# Reading mutations at an antibody interface with glycine cleavage system H protein

The starting design is an antibody Fv set against the glycine cleavage system H protein from Flavobacteriaceae. All structures and binding outcomes here are computed, and none has been measured.

Target: MLQVPKNRYYTKDHLWLQKIGIYDFYVGITDFGQKELGTIDLIELTPKKKLLKEGTSWGVVYGINNILNLMTPFDCVILERNEELQKHITYINTAPYKYWFAILSSKIETASLLTYQEYKELTQ

Starting design: VH: EVKLVESGGGLVKPGGSLKLSCAASGFTVSDYHISWVRQTPEKRLEWVATIDGGDGDVYSLDSVKGRFTFFRDNARNTLYLQMSSLRSEDTAMYFCSRPLFLKPKDYWGQGTLVTVSS VL: DVLMTQTPLSLPVGLGDQASISCRSSQSLQDGTGDNYLEWYLQKPGQSPKLLIYKASNRASGVPDRFSGSGSGTDFTLKISRVEAEDLGVYYCFQDKRLPRTFGGGTKLEIK

This is the structural model for those sequences.
Amino acid sequence: MLQVPKNRYYTKDHLWLQKIGIYDFYVGITDFGQKELGTIDLIELTPKKKLLKEGTSWGVVYGINNILNLMTPFDCVILERNEELQKHITYINTAPYKYWFAILSSKIETASLLTYQEYKELTQ
Amino acid sequence: EVKLVESGGGLVKPGGSLKLSCAASGFTVSDYHISWVRQTPEKRLEWVATIDGGDGDVYSLDSVKGRFTFFRDNARNTLYLQMSSLRSEDTAMYFCSRPLFLKPKDYWGQGTLVTVSS
Amino acid sequence: DVLMTQTPLSLPVGLGDQASISCRSSQSLQDGTGDNYLEWYLQKPGQSPKLLIYKASNRASGVPDRFSGSGSGTDFTLKISRVEAEDLGVYYCFQDKRLPRTFGGGTKLEIK
Repeated sequence: MLQVPKNRYYTKDHLWLQKIGIYDFYVGITDFGQKELGTIDLIELTPKKKLLKEGTSWGVVYGINNILNLMTPFDCVILERNEELQKHITYINTAPYKYWFAILSSKIETASLLTYQEYKELTQ
Repeated sequence: EVKLVESGGGLVKPGGSLKLSCAASGFTVSDYHISWVRQTPEKRLEWVATIDGGDGDVYSLDSVKGRFTFFRDNARNTLYLQMSSLRSEDTAMYFCSRPLFLKPKDYWGQGTLVTVSS
Repeated sequence: DVLMTQTPLSLPVGLGDQASISCRSSQSLQDGTGDNYLEWYLQKPGQSPKLLIYKASNRASGVPDRFSGSGSGTDFTLKISRVEAEDLGVYYCFQDKRLPRTFGGGTKLEIK
């Protein structure tokens, strides 16, 4: 069964966002996203930038079955990248909601993101 | 079956208060974004607010901030709209809706009429 | 705020005729993946609004194929290929890209 944790927000492009401050979110890929990729071989994250416009790629995830472009779902700044990902790349396949890719800062209204139930309906 | 039923509308003088309800069935209100939309006597539609289906954060028109307060009661599966300092321009049919968010179907209530008149 | 401008305000048609309604937004409704956050609604007399078209061109569940939406960015069109009596009412475009969400002013479709 696909895991879709209740206390996160989602995008149509298979990102999860977990609110950790007023403007700050952990961001990773969903269980659906990692299953579509298969075993993940490589992750390329761009350097942090002062401002990323909505829809700008900030990375690419290479799986044995597919490639996922990581698109910013809104205007944002990447505050941090998870430097541990390359060391433990298979952890993303086994625990996608534990292993965040980045911390994003944005004034996004969460009403513009998918709820867990809306994301379940999109991917089921 | 998904259903939304608004109630609590009525006639009130300017400066008065009303509390509207949006009773939901067939789904859990805390699992979806729910919006209030109003329709003026001139038949213009105006989005008023959306209550976030996660934390319950509220996003609303600037013109109603400070006058309208939005609540979600998960135990009753009901949204409330407390209106105060009502003005004649708040006269409208008030709907709640579960808006389409990448799905091909929306849900609306039948509305409740608010009339603000001297 | 995103201003939504509909034309015409009133559209008299004969049964079986084609109808075309225009909606223009003051800002692009297109996201970085190419999706357009533009919806069309129909409100029949005495009823609540009902979704016809989402993402500019996709028909909602149960909507006949005589309804079609097109356009991108800031210019959008709703077409009805063969108007039937049940199509009468007021049509609204709606943008769901920016807060506050905004509707067009409406187009009343009526029989000549």

Binder residues carry H: or L: for the heavy or light chain, and target residues have no prefix. Numbering is sequential along each chain.

The heavy chain lies along the target from E109 to E121, with CDR-H2 also reaching Y9 and K19. The light chain supplies complementary charges: L:D31 and L:D35 pair with K12, and L:K97 with E54. Each trial mutates the best design so far, called the working design.

## Trial 1: H:K103N

Computed binding for H:K103N is far weaker. The CDR-H3 lysine rests against E121, whereas the asparagine variant cannot be placed reliably. A long, positive side chain probably suits this acidic spot, and the lysine stays.

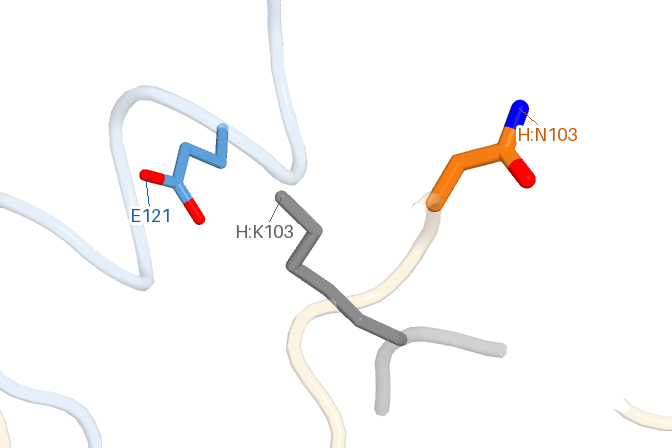
H:K103N near E121, overlaid on the earlier pose, with the old side chain gray, the new one orange and the target blue. The close-ups each come from a single predicted structure, whose polar contacts are dashed; some don't hold up in repeat predictions, and the text doesn't count them.

## Trial 2: H:D52S and H:G54N

With these CDR-H2 mutations, the predicted interaction gains strength. Serine gives up the aspartate's contacts with Y9, keeps its hydrogen bond to T110 and nestles against T110 and A111. Asparagine leans on Y9, which glycine only grazed.

Neighbors add hydrogen bonds to Y9 and T110, although H:Y32 loses its packing against E121 and L:Y37 its bond to K12. The loop seems to fit more closely, and both mutations enter the working design.

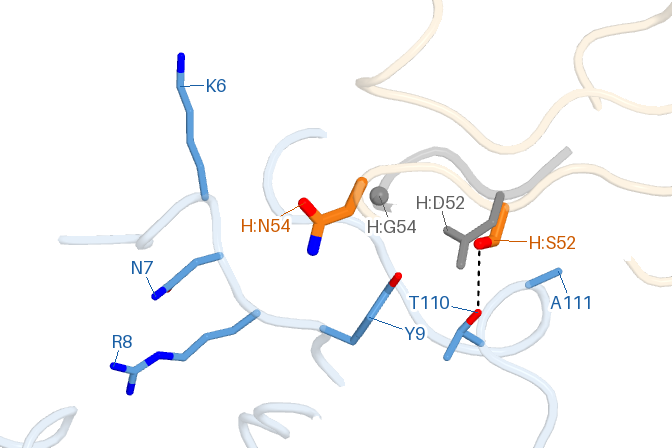
H:D52S and H:G54N with K6 through Y9, T110 and A111.

## Trial 3: L:K97E

The L:K97E variant suffers a large loss of predicted affinity. This CDR-L3 lysine forms a salt bridge with E54, so glutamate likely turns attraction into repulsion. No dependable binding geometry emerges, and the mutation is dropped.

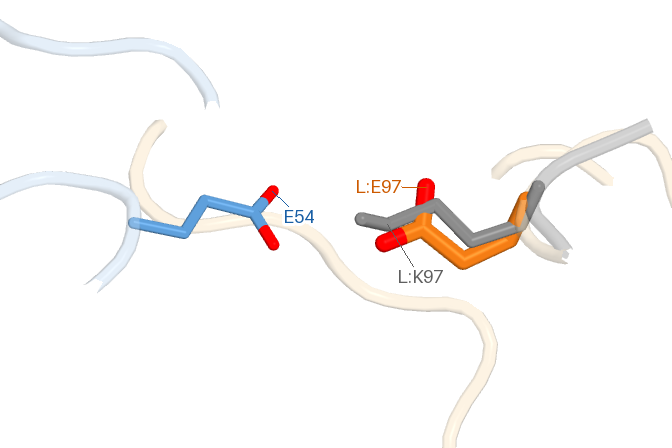
L:K97E beside E54, with the variant overlaid on the earlier pose.

## Trial 4: L:D31N and L:G32D

With L:D31N and L:G32D, the modelled binder holds the target far less tightly, and its placement is uncertain. In CDR-L1, asparagine removes a charge that pairs with K12, while aspartate adds one where glycine skims E54 and G55. Either could hurt, and neither is kept.

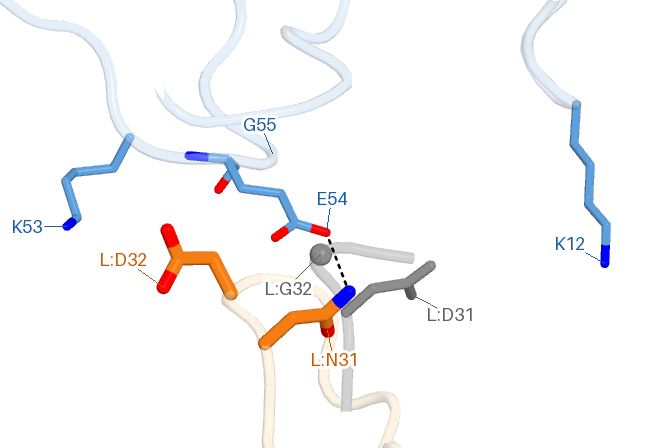
L:D31N and L:G32D with K12, K53, E54 and G55.

## Trial 5: H:T50L and H:Y59R

The prediction flags this CDR-H2 pair for a large affinity loss. Both original residues touch A111, and the tyrosine also lies against E109 and hydrogen-bonds to T110. Leucine may crowd this patch, or arginine may replace the ring poorly. The variant has no convincing fit and is set aside.

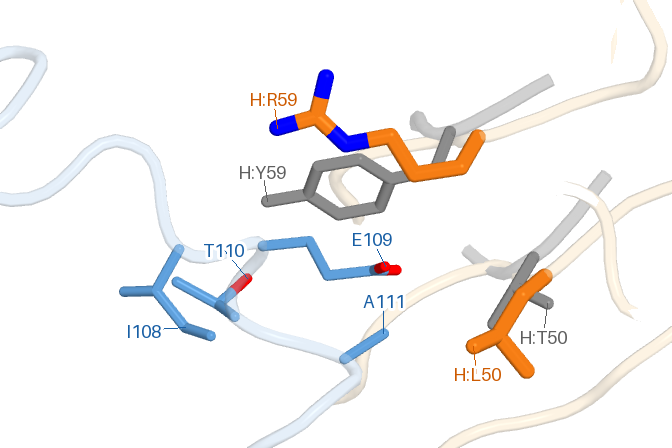
H:T50L and H:Y59R with I108 through A111.

## Trial 6: H:Y59L and L:R101G

In predicted binding, this pair is a large step backward. Leucine cannot make the tyrosine's hydrogen bonds to T110, and glycine removes the working design's salt bridge from CDR-L3 to E109. Either loss could explain the poorly defined complex, and both original residues stay.

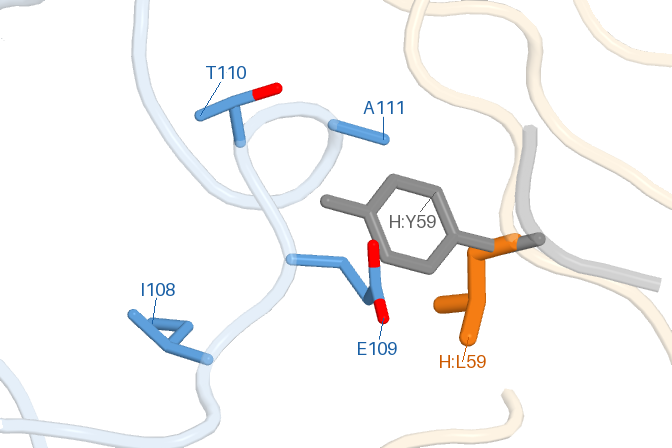
H:Y59L with I108 through A111.

## Trial 7: H:F101Y and L:K97N

Binding computed for H:F101Y with L:K97N is much weaker. In the working design, the CDR-H3 phenylalanine contacts K12 and L114. The new contacts cannot be trusted, so the added hydroxyl's effect is unknown, but losing the charge opposite E54 echoes trial 3. The pair is discarded.

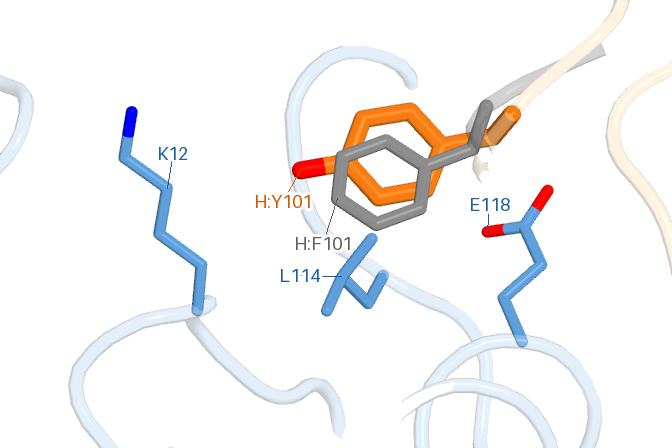
H:F101Y with K12, L114 and E118.

## Trial 8: H:S52G and L:G32V

This variant's modelled interaction loses strength. Valine packs against E54 and G55, and L:Y37 regains its bond to K12, but glycine forfeits the serine's hold on T110 and A111. Contacts from H:T50 to A111, H:G53 to Y9 and L:R101 to E109 also disappear. The serine may help seat its loop, and neither mutation is kept.

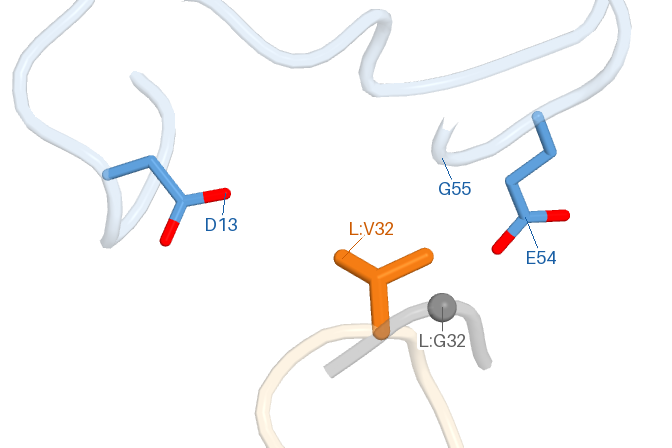
L:G32V with D13, E54 and G55.

## Trial 9: H:D55S, H:D57S and H:F101N

This triple variant is expected to lose affinity sharply. It shortens H:D55, which hydrogen-bonds to Y9, and H:D57, which engages K19 and T110. It also replaces the ring against K12 and L114 with a small amide. No reliable structure results, and the causes cannot be separated. The working design stands.

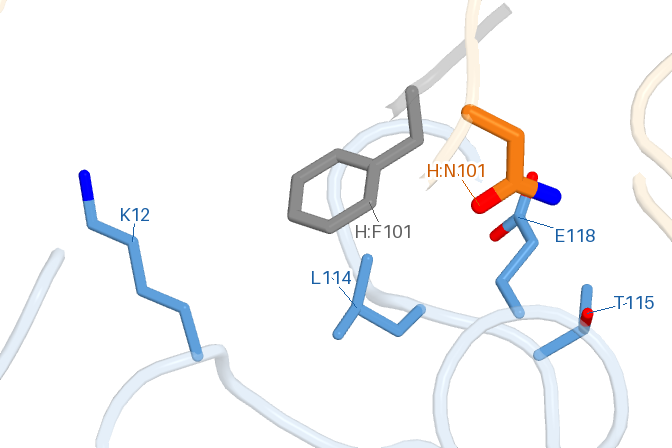
H:F101N overlaid on the earlier pose, with K12, L114, T115 and E118.

## Trial 10: H:H33S, H:D55M and L:D35Q

With these mutations, the binder is predicted to bind far less tightly. H:H33 in CDR-H1 hydrogen-bonds to the backbone of A111 and L113, probably beyond serine's reach. Methionine removes a polar group beside Y9, and glutamine removes a charge paired with K12. The variant finds no clear position and is rejected.

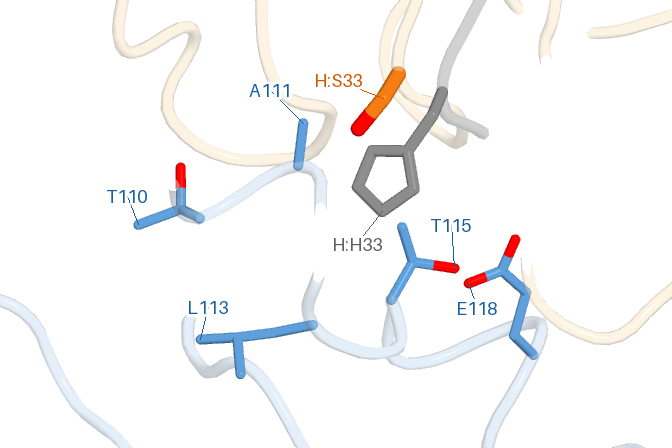
H:H33S with T110, A111, L113, T115 and E118.

## Trial 11: H:L100F

H:L100F is flagged for a predicted affinity gain. Neither leucine nor phenylalanine at this CDR-H3 position touches the target consistently, though H:Y32 recovers its packing against E121. Direct contacts do not explain the gain; the larger ring may brace the neighboring loops. The mutation is carried forward.

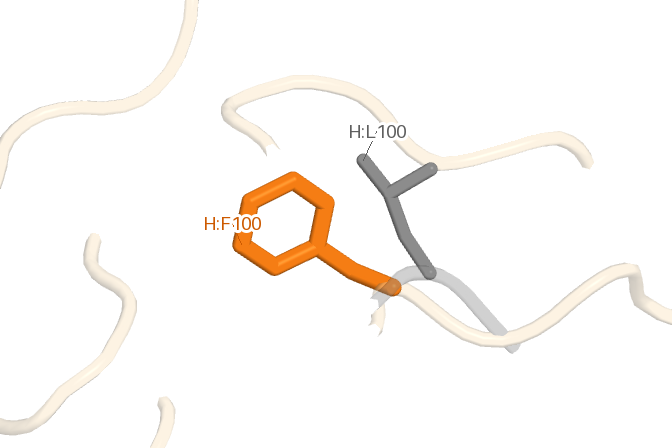
H:L100F, with no target residue close enough to draw.

## Trial 12: H:Y32T

For modelled binding, H:Y32T is a step backward. The CDR-H1 tyrosine spans Q117, E118 and E121 and hydrogen-bonds to E121. Threonine only brushes T115, and H:D31 loses contact with Q117. A hydroxyl without the ring's reach seems insufficient on this helix, so tyrosine stays.

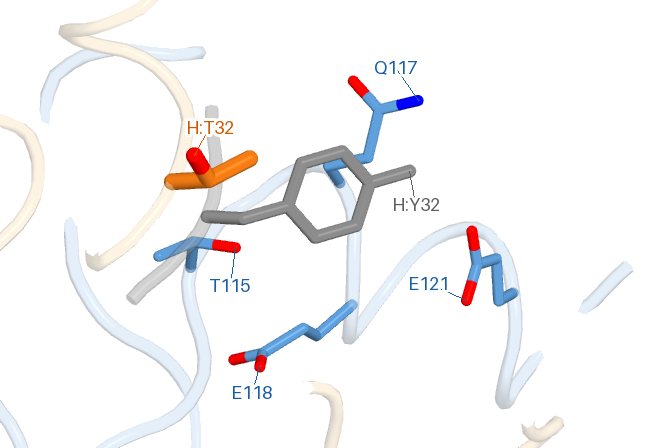
H:Y32T with T115, Q117, E118 and E121.

## Trial 13: L:D31K

The computation gives weaker binding for L:D31K. The aspartate's salt bridge to K12 vanishes, and the lysine lies against E54, which loses its bridge to L:K97. A new hydrogen bond from H:N54 to the R8 backbone apparently cannot compensate. The aspartate is retained.

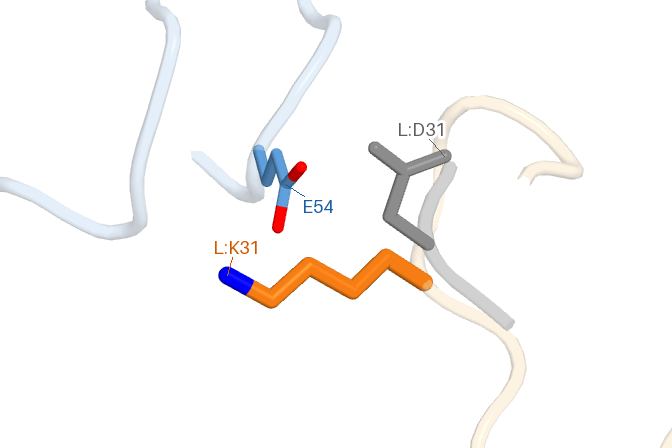
L:D31K beside E54, with the old binder overlaid on the new pose.

## Trial 14: H:N54W, H:D57I and H:P99L

This variant's predicted interaction gains strength over the working design. Tryptophan lays its broad ring against K6 and N7, where asparagine had contacted Y9. Isoleucine trades the K19 salt bridge and a T110 hydrogen bond for packing against K19, while the CDR-H3 leucine scarcely reaches E118.

H:H33, H:S52 and H:D55 gain hydrogen bonds to T110 or A111, though H:S52 stops packing against A111. No single mutation can be credited, and all three are kept.

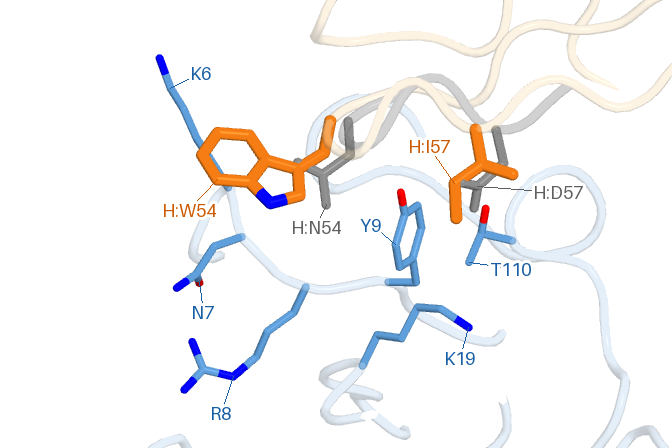
H:N54W and H:D57I with K6 through Y9, K19 and T110.

## Trial 15: H:H33L and H:D55N

This variant loses a great deal of computed affinity. Histidine's hydrogen bonds to the T110 and L113 backbone go, as do aspartate's to Y9 and T110. The binder sits differently, with leucine against L42 and E44 and asparagine at Q86. The shift suggests that one or both originals anchor the interface, and both stay.

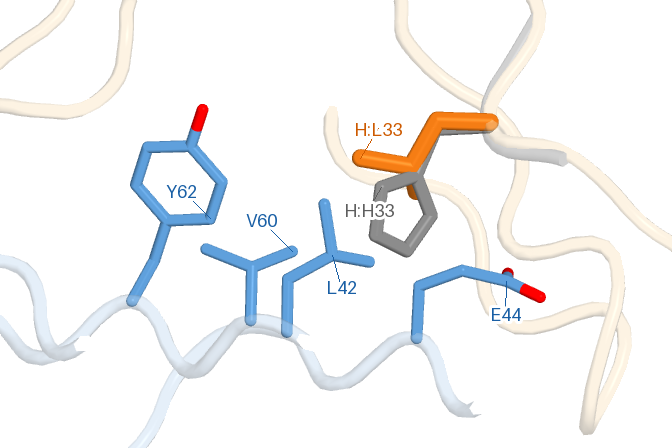
H:H33L with L42, E44, V60 and Y62, the old binder overlaid on the new pose.

## Trial 16: L:T33S and L:L99F

With L:T33S and L:L99F, the binder appears to bind more tightly in the model. In CDR-L1, serine keeps the hydrogen bond to K12 but not threonine's packing. In CDR-L3, phenylalanine extends leucine's E109 contact to A111, plausibly covering that surface better. H:S52 again packs against A111, while H:I57 leaves K19. Both mutations join the working design.

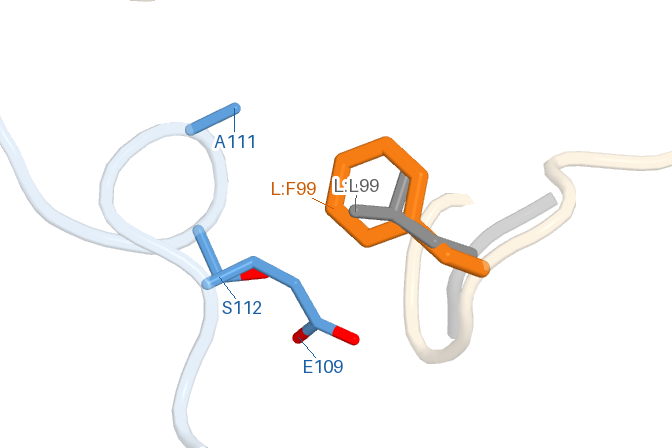
L:L99F with E109, A111 and S112.

## Trial 17: H:F100Y, H:L102I and L:Y37T

In predicted binding, this trio is a setback. H:F100 by now rests on L114 and E118, contacts that tyrosine does not sustain. H:L102 touches K12, L114 and L122, but the differently branched isoleucine keeps only L114. Threonine loses L:Y37's faint contact with K12.

Elsewhere, H:F101 and H:I57 gain packing and H:D55 loses some. Poorer CDR-H3 fit is a plausible cause, and the mutations are dropped.

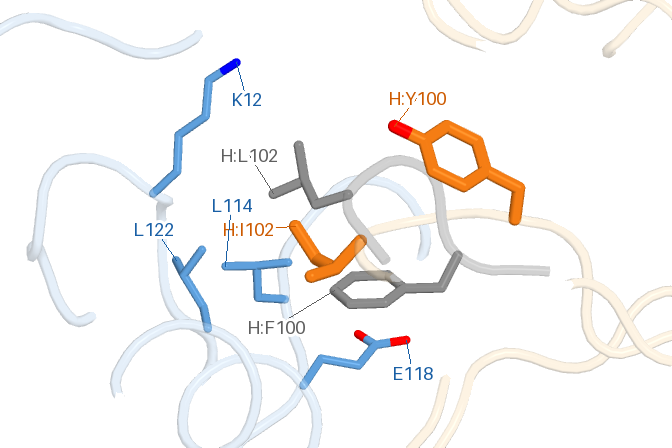
H:F100Y and H:L102I with K12, L114, E118 and L122.

## The resulting design

The best design comes from trial 16 and carries H:D52S, H:G54W, H:D57I, H:P99L, H:L100F, L:T33S and L:L99F. Its interface is confidently modelled, and its predicted binding is far better than the starting design's.

Final design: VH: EVKLVESGGGLVKPGGSLKLSCAASGFTVSDYHISWVRQTPEKRLEWVATISGWDGIVYSLDSVKGRFTFFRDNARNTLYLQMSSLRSEDTAMYFCSRLFFLKPKDYWGQGTLVTVSS VL: DVLMTQTPLSLPVGLGDQASISCRSSQSLQDGSGDNYLEWYLQKPGQSPKLLIYKASNRASGVPDRFSGSGSGTDFTLKISRVEAEDLGVYYCFQDKRFPRTFGGGTKLEIK

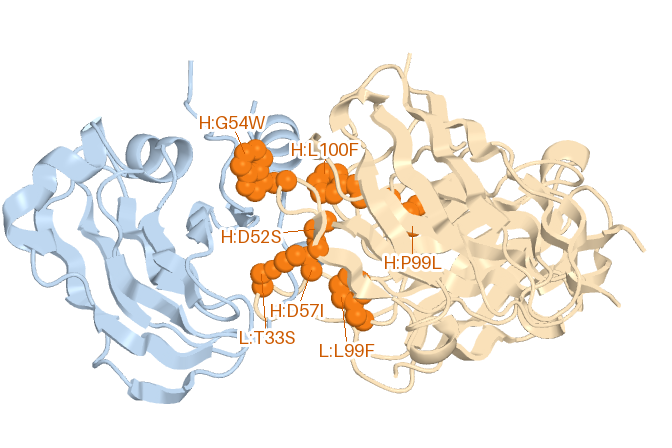
The final complex, with the target pale blue, the binder pale orange and side chains that differ from the start as orange spheres.

## What this target wants

Around Y9 and the stretch from E109 to T115, the predictions favor close-fitting hydrogen-bond partners: H:H33, a small polar H:S52, H:D55 and H:Y59. Toward the target's C-terminus, they favor the rings of H:Y32 and H:F100, leucine at H:L102 and a long, positive H:K103 by E121. On the light chain, they favor acidic L:D31 and L:D35 facing K12 and basic L:K97 facing E54.

Larger aromatics at H:W54 and L:F99 accompany predicted gains, and the K19 salt bridge appears dispensable. Like many of these preferences, those readings rest on combined mutations.

The predictions argue against reversing the light chain's paired charges, shortening H:Y32 or H:K103, and stripping hydrogen-bonding groups from H:H33, H:S52 or H:Y59.